A minibinder against the bacterial XisI protein

The target was XisI, a bacterial protein. Its site combined a strand and loop running from Gln75 to Asp82, nearby helical residues such as Ile84 and Glu88, and the stretch from Leu99 to Tyr112.

Target sequence: MDKLLKYKTLVKEVLASYARQGAVEPDSKEHLETQLLFDDTNLHYQVLRIGWQGIQNTFSVIFHIDIKDGKIWVQRNISDYDIIGDLEAKGIPKEDIVLAFYSPKMRPYTGYAEA

Starting binder: MSRRERRRRAFRRLLRKLAAAMEAGDPARVSDDGLTPEERRVLRNFDGPGRLDEYLDDPEEAAYYRRVLWED

This is the structural model for those sequences.
């Protein structure tokens, strides 16, 4: 399988799996929706949580992943769920994962790719 | 100890180790043997300086780590 096609498939699979787990409260007072925004042309993949919790408006990007230069760039990851661990378990090596939410100065210290 | 409390402790240990490694200029200090599995998991699941206040109760401590780890 082509590496880019493999990485697109795996990223979407992991994000969609997360979103399915979060979709199960139809009787909740919370009017929150989890949305998947997948751009296979420009290689941007997001999971959002949008809506209202009482009088509080929520518009939150939970995950944002880009694929560029043959690597997975994790730009945002604010869940307690270990999606990066899932990506590694599916065979993506650390050398192909960039923890982009750390500064370039800090990335050499993460054990993941710098870029 | 709750899962949340354990994660907060691991987060504080991780920040301390990263800052020390960066001050020394020595990434090997935080290689495979340098972080516990829980600390490495926290490393993978943190969204930058915007969440420091969720994990650190002391605003001066949060400001210190923000400067050391994210700012020049």
């Amino acid at each position: 399988m082509d590496k880019l096609l493999k990485y697109k498939t795996l990223v979407k699979e992991v994000l969609a799996s997360y979103a399915r787990q979060g979709a199960v409260e139809p009787d909740s007072k919370e009017h929150l929706e989890t949305q998947l925004l997948f751009d296979d042309t420009n290689l941007h993949y997001q999971v959002l949580r949008i809506g209202w919790q009482g009088i509080q408006n929520t518009f939150s990007v939970i995950f944002h992943i880009d694929i560029k230069d043959g690597k997975i760039w994790v730009q945002r990851n604010i869940s307690d769920y270990d999606i990066i661990g899932d990506l590694e378990a599916k065979g993506i090596p650390k050398e192909d994962i960039v923890l982009a939410f750390y500064s370039p100065k800090m990335r050499p210290y993460t054990g993941y790719a710098e870029a | 100890m709750s899962r949340r409390e354990r994660r907060r402790r691991a987060f504080r240990r991780l920040l301390r180790k990263l800052a020390a490694a960066m001050e020394a200029g020595d990434p090997a200090r935080v290689s495979d043997d340098g972080l516990t599995p829980e600390e490495r998991r926290v490393l993978r699941n943190f969204d930058g300086p915007g969440r420091l206040d969720e994990y650190l109760d002391d605003p001066e401590e949060a400001a210190y780590y923000r400067r050391v780890l994210w700012e020049d």

All structures and outcomes here were computed, and none was checked by experiment. Each mutant was built on the running best and compared with it. The binder had 72 residues; below, positions up to 72 are the binder's, and higher ones the target's.

The first mutant, R7Q, L18Y, R40F and D47R, was predicted to be very harmful. Leu18 had packed on the target's Met106 and Tyr109, and Asp47 had formed a salt bridge with Arg76. Reversing that charge could have caused repulsion, but no reliable complex emerged to test the idea.

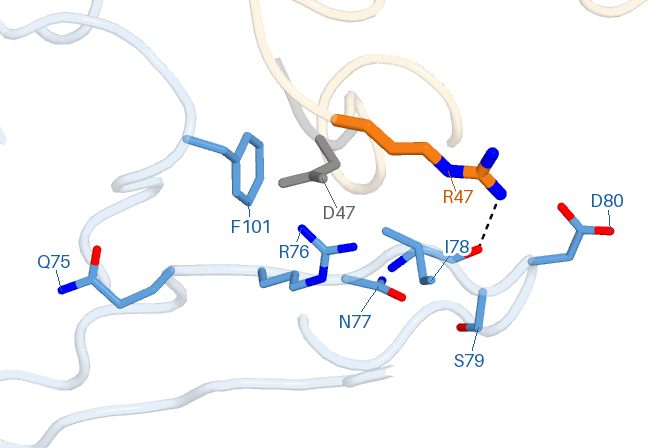
D47R near the target's Arg76 and Ile78, with the old side chain gray, the new one orange and target residues blue. These views use one predicted model apiece and draw its polar contacts as dashes; the text counts only contacts that most of the models share.

A21T, R44L, R51M and D72N together were expected to reduce affinity. In the second helix, Leu44 kept the packing on Ile84 and Tyr112 and added Leu99, but gave up arginine's salt bridge to Asp82. Arg40 picked up that acid, apparently without making good the loss.

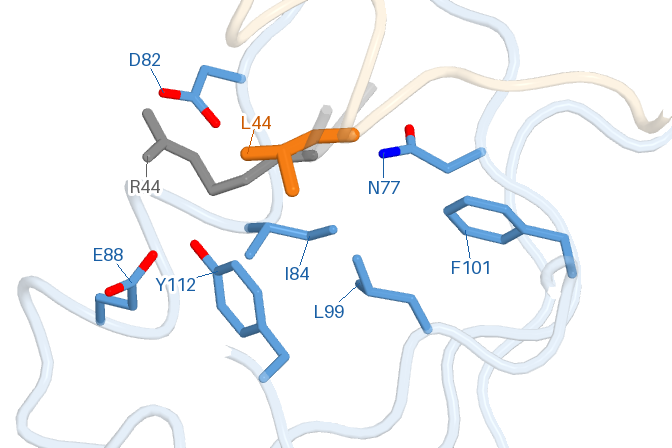
R44L among the target's Asp82, Ile84, Leu99 and Tyr112.

The prediction for D26E, V30A and R41G was a steep fall in affinity, with no dependable binding pose. Val30 had rested on Tyr109 and Arg41 had paired with Asp82. Trimming either could have mattered, and glycine also tends to destabilize a helix.

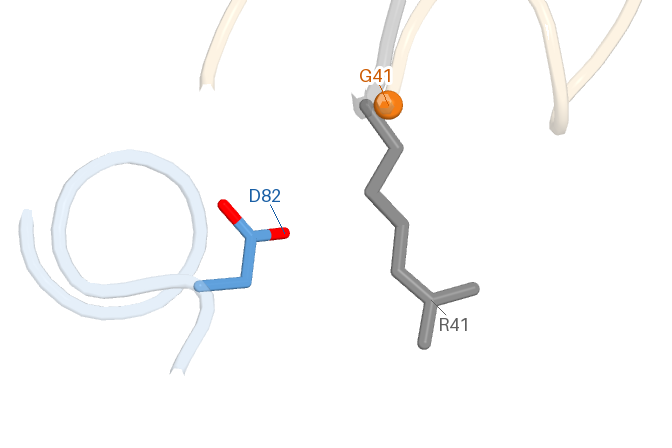
R41G beside the target's Asp82.

R44E with F46M was predicted to be harmful. Met46 packed on Tyr102 as phenylalanine had. Glu44 hydrogen-bonded to Tyr112 but put a negative charge beside Asp82 and Glu88, replacing a salt bridge with likely repulsion.

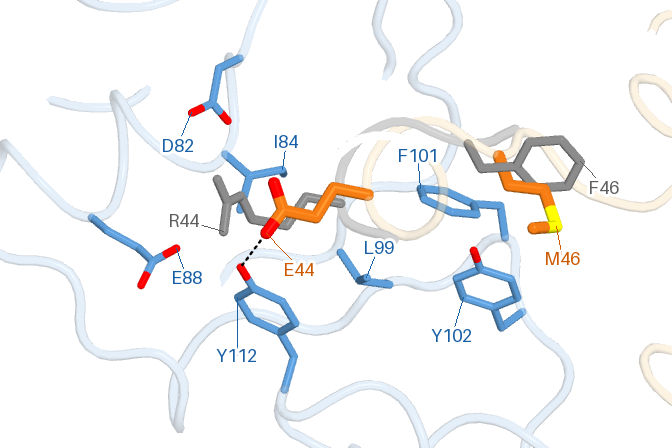
R44E and F46M with the target's Asp82, Glu88, Tyr102 and Tyr112.

F11V with D72N was predicted to be harmless, though no improvement, and was not kept. Position 11 made no lasting target contact either way. The terminal Asn72 packed against and hydrogen-bonded to Lys105, which aspartate had only grazed, so new contacts alone did not ensure a gain.

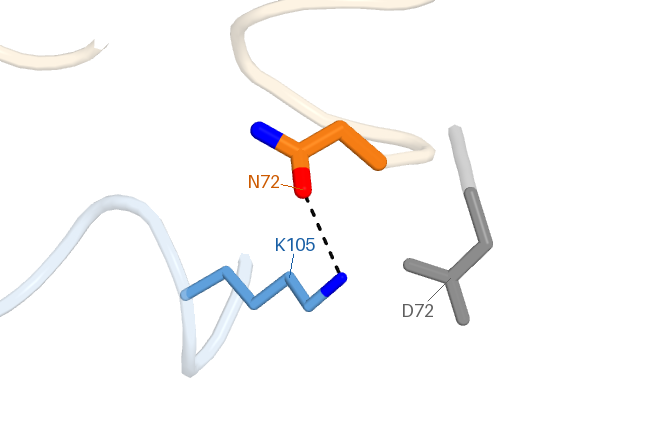
D72N beside the target's Lys105.

Lower affinity was expected from A21M, F46W and L69Y. The larger side chains kept their partners, Tyr109, Tyr102 and Met106 respectively, while Asn45 lost its hydrogen bond to Asp82. Extra bulk may have disturbed the fit, but the contacts said little more.

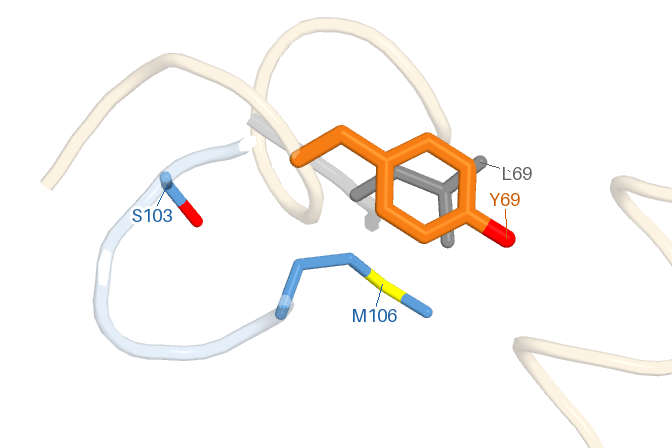
L69Y near the target's Ser103 and Met106.

Combining L18M, L43K, R44A and L69K was predicted to be severely harmful, and the binder found no convincing placement. Leu43 had packed on Tyr102 and Thr110, and Leu69 on Met106. Putting charges at these nonpolar contacts while removing the Arg44 salt bridge offered several possible causes.

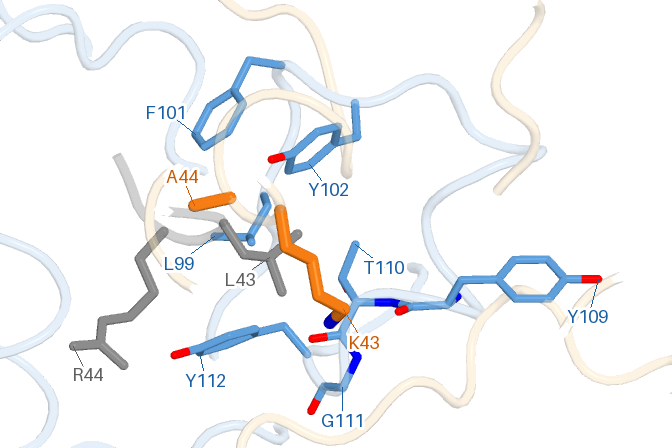
R44A and L43K, overlaid on the earlier design's pose, near the target's Tyr102, Thr110 and Tyr112.

V68L, W70F and D72N, at the binder's C-terminal end, were expected to enhance affinity. Phe70 gave up tryptophan's hydrogen bond to the Phe101 backbone but packed on both Phe101 and Tyr102. Leu68 lost valine's backbone bond to Lys105, while Asn72 hydrogen-bonded to Ser103 and lay against Lys105. Better aromatic packing was plausible, though no substitution was isolated. All three entered the running best.

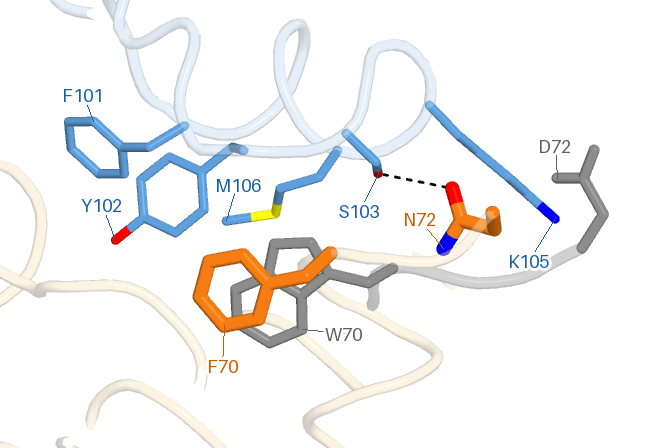
W70F and D72N with the target's Phe101, Tyr102, Ser103 and Lys105.

F11V with D33E left predicted affinity essentially unchanged and was set aside. Neither position engaged the target steadily, before or after, although Phe46 slipped off Tyr102.

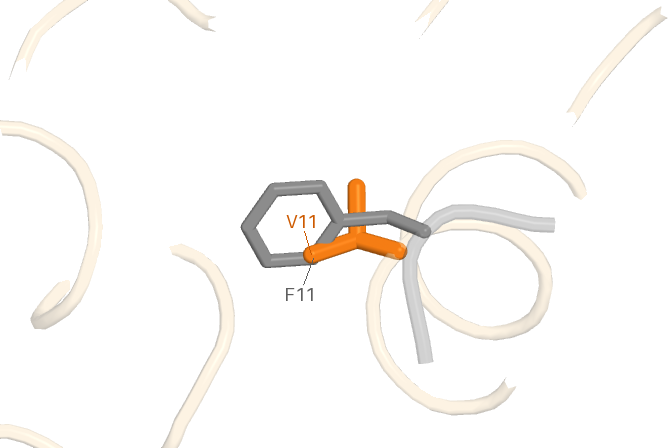
F11V, with no target residue close enough to draw.

A large drop in affinity was expected for L18F, M22Q and L69I. Phe18, in the first helix, reached beyond Met106 to Tyr102 and Tyr109, but Gln22 and Ile69 both lost Met106. Val30 also left Tyr109, and Phe70 left Tyr102. The bigger ring may have displaced its neighbours.

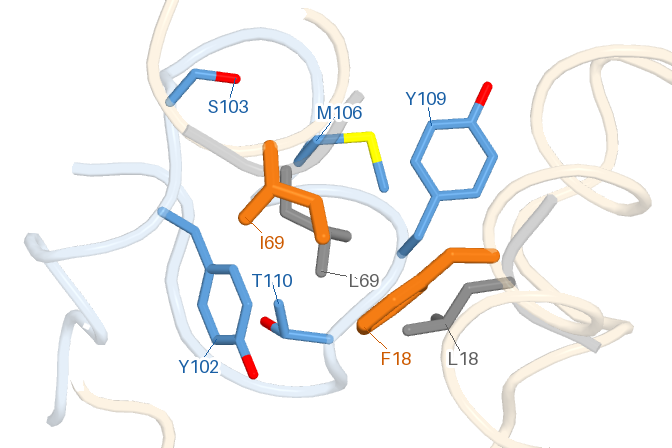
L69I and L18F around the target's Tyr102, Met106 and Tyr109.

L18Q with P27W was predicted to do great harm. Gln18 still touched Met106, but a polar amide is a poor match for methionine. Loop residue Pro27 had packed on Pro108 and Tyr109, and tryptophan held only the latter. New contacts elsewhere evidently did not compensate.

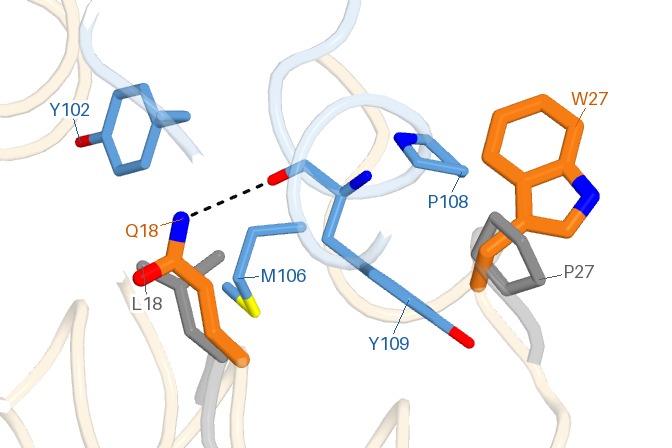
L18Q and P27W near the target's Met106, Pro108 and Tyr109.

P27A, V30R and F70D were expected to reduce affinity sharply. Ala27 and Arg30 merely brushed Tyr109, where proline and valine had packed. Asp70 made a backbone hydrogen bond to Lys105 but abandoned Phe101 and Tyr102. Two hydrophobic patches were thus stripped at once, and the Arg51 salt bridge to Asp80 went too.

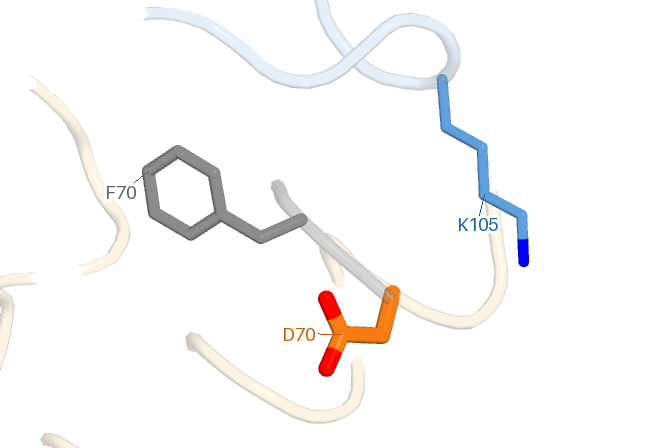
F70D by the target's Lys105, with the old binder overlaid on the new pose.

The pair F70M and E71S was predicted to be harmful. Position 71 stayed peripheral, whereas Met70 lost Phe101 and Tyr102 and only skimmed Ser103. This suggested that the aromatic surface wanted a ring, and that hydrophobicity alone was insufficient.

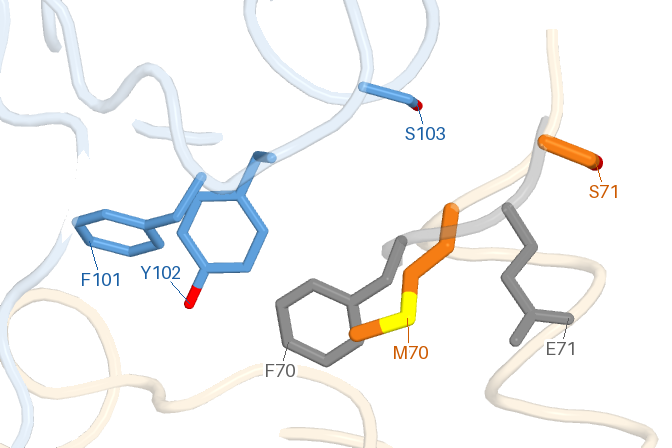
F70M and E71S near the target's Phe101, Tyr102 and Ser103.

F11V, V42A, F46L and D58S were predicted to be helpful, and all were carried forward. Only position 46 touched the target, and leucine met Tyr102 more lightly than phenylalanine had. Its loop neighbours gained, however: Asn45 hydrogen-bonded to the backbones of Ser79 and Tyr81, and Asp47 packed on Phe101. The loop may have settled better, though the responsible substitution was unclear.

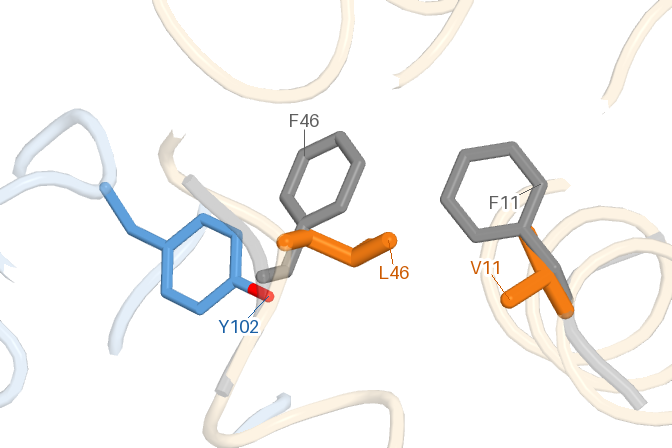
F46L and F11V, with the target's Tyr102.

Enhanced affinity was expected from R29Q with R51K, which became the running best. Position 29 stayed off the interface. In the third helix, Lys51 kept the salt bridge to Asp80 but dropped arginine's hydrogen bond to the Ile78 backbone. The contacts did not explain the gain.

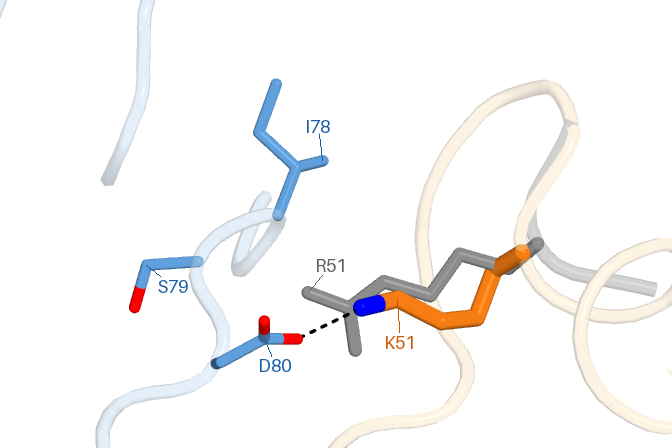
R51K near the target's Ile78, Ser79 and Asp80.

G25D, V30A and K51F were predicted to be highly harmful. Asp25 gained a hydrogen bond to Tyr109, but Ala30 largely lost valine's packing on that ring, and Phe51 had no steady contact in place of the Asp80 salt bridge. Those losses probably outweighed the new bond.

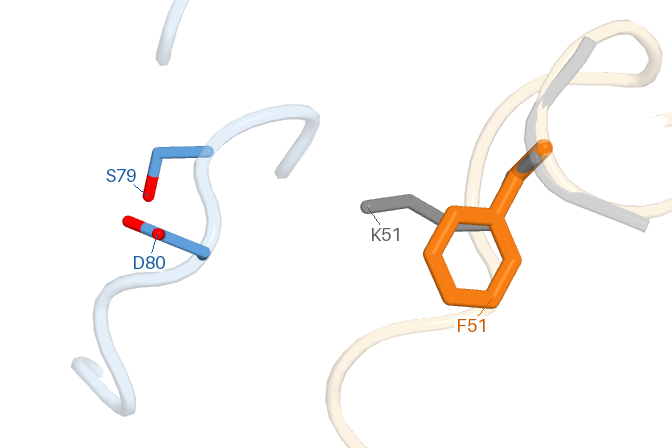
K51F beside the target's Ser79 and Asp80.

For M22Q with D47R, reduced affinity was expected. Gln22 retained Met106 and Tyr109, though with a more polar side chain. Asp47 had hydrogen-bonded to the Asn77 backbone and packed on Asn77 and Phe101; arginine kept only glancing contacts, perhaps being too long or wrongly charged for this spot.

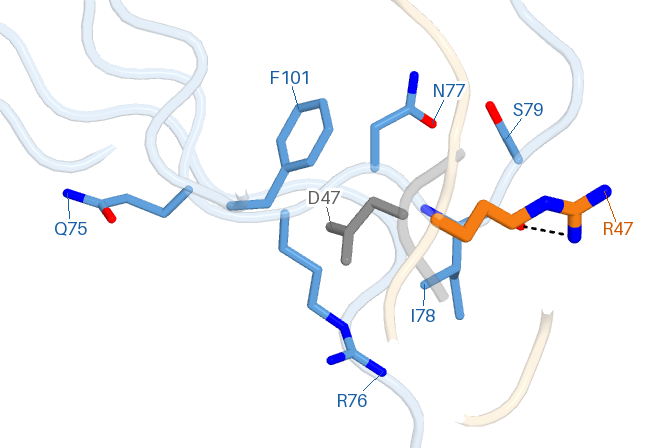
D47R near the target's Arg76, Asn77, Ile78 and Phe101.

L18F, D26W and E71D were predicted to be harmful. Positions 26 and 71 remained marginal, and Phe18 added Tyr109 to its Met106 contact. The contacts gave no clear cause, although every mutant that replaced Leu18 had fared worse.

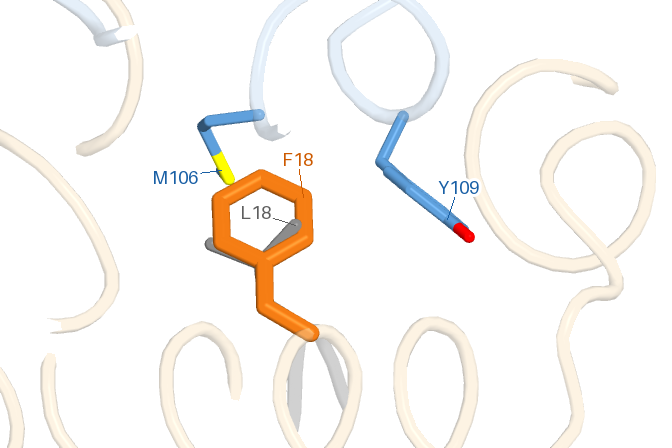
L18F against the target's Met106 and Tyr109.

The best design overall carried F11V, R29Q, V42A, F46L, R51K, D58S, V68L, W70F and D72N. Its modelled interface was confident, and its predicted binding far better than the start's.

Final binder: MSRRERRRRAVRRLLRKLAAAMEAGDPAQVSDDGLTPEERRALRNLDGPGKLDEYLDSPEEAAYYRRLLFEN

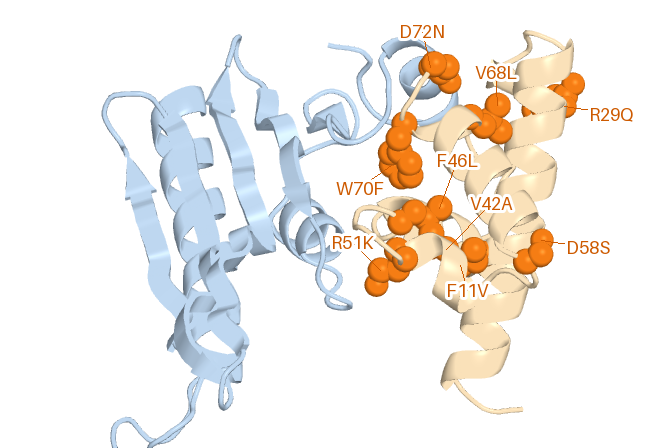
The final complex, target pale blue and binder pale orange, with side chains that differ from the start as orange spheres.

The predictions favored a binder that covered the target's Met106, Pro108 and Tyr109 with modest nonpolar side chains: Leu18, Ala21, Met22, Pro27 and Val30. Around Phe101 and Tyr102 they favored leucines at 43 and 69 and an aromatic ring at 70. The acidic side of the site called for positive charge, with Arg41 on Asp82, Arg44 on Asp82 and Glu88, and lysine or arginine at 51 on Asp80. Between these regions, the short polar Asn45 and Asp47 bonded to the target's backbone.

They disfavored removing or reversing those positive charges, placing arginine at 47, shrinking Val30, and putting polar or bulkier residues at the leucine contacts. Since substitutions always came in groups, these preferences were inferences from recurring patterns.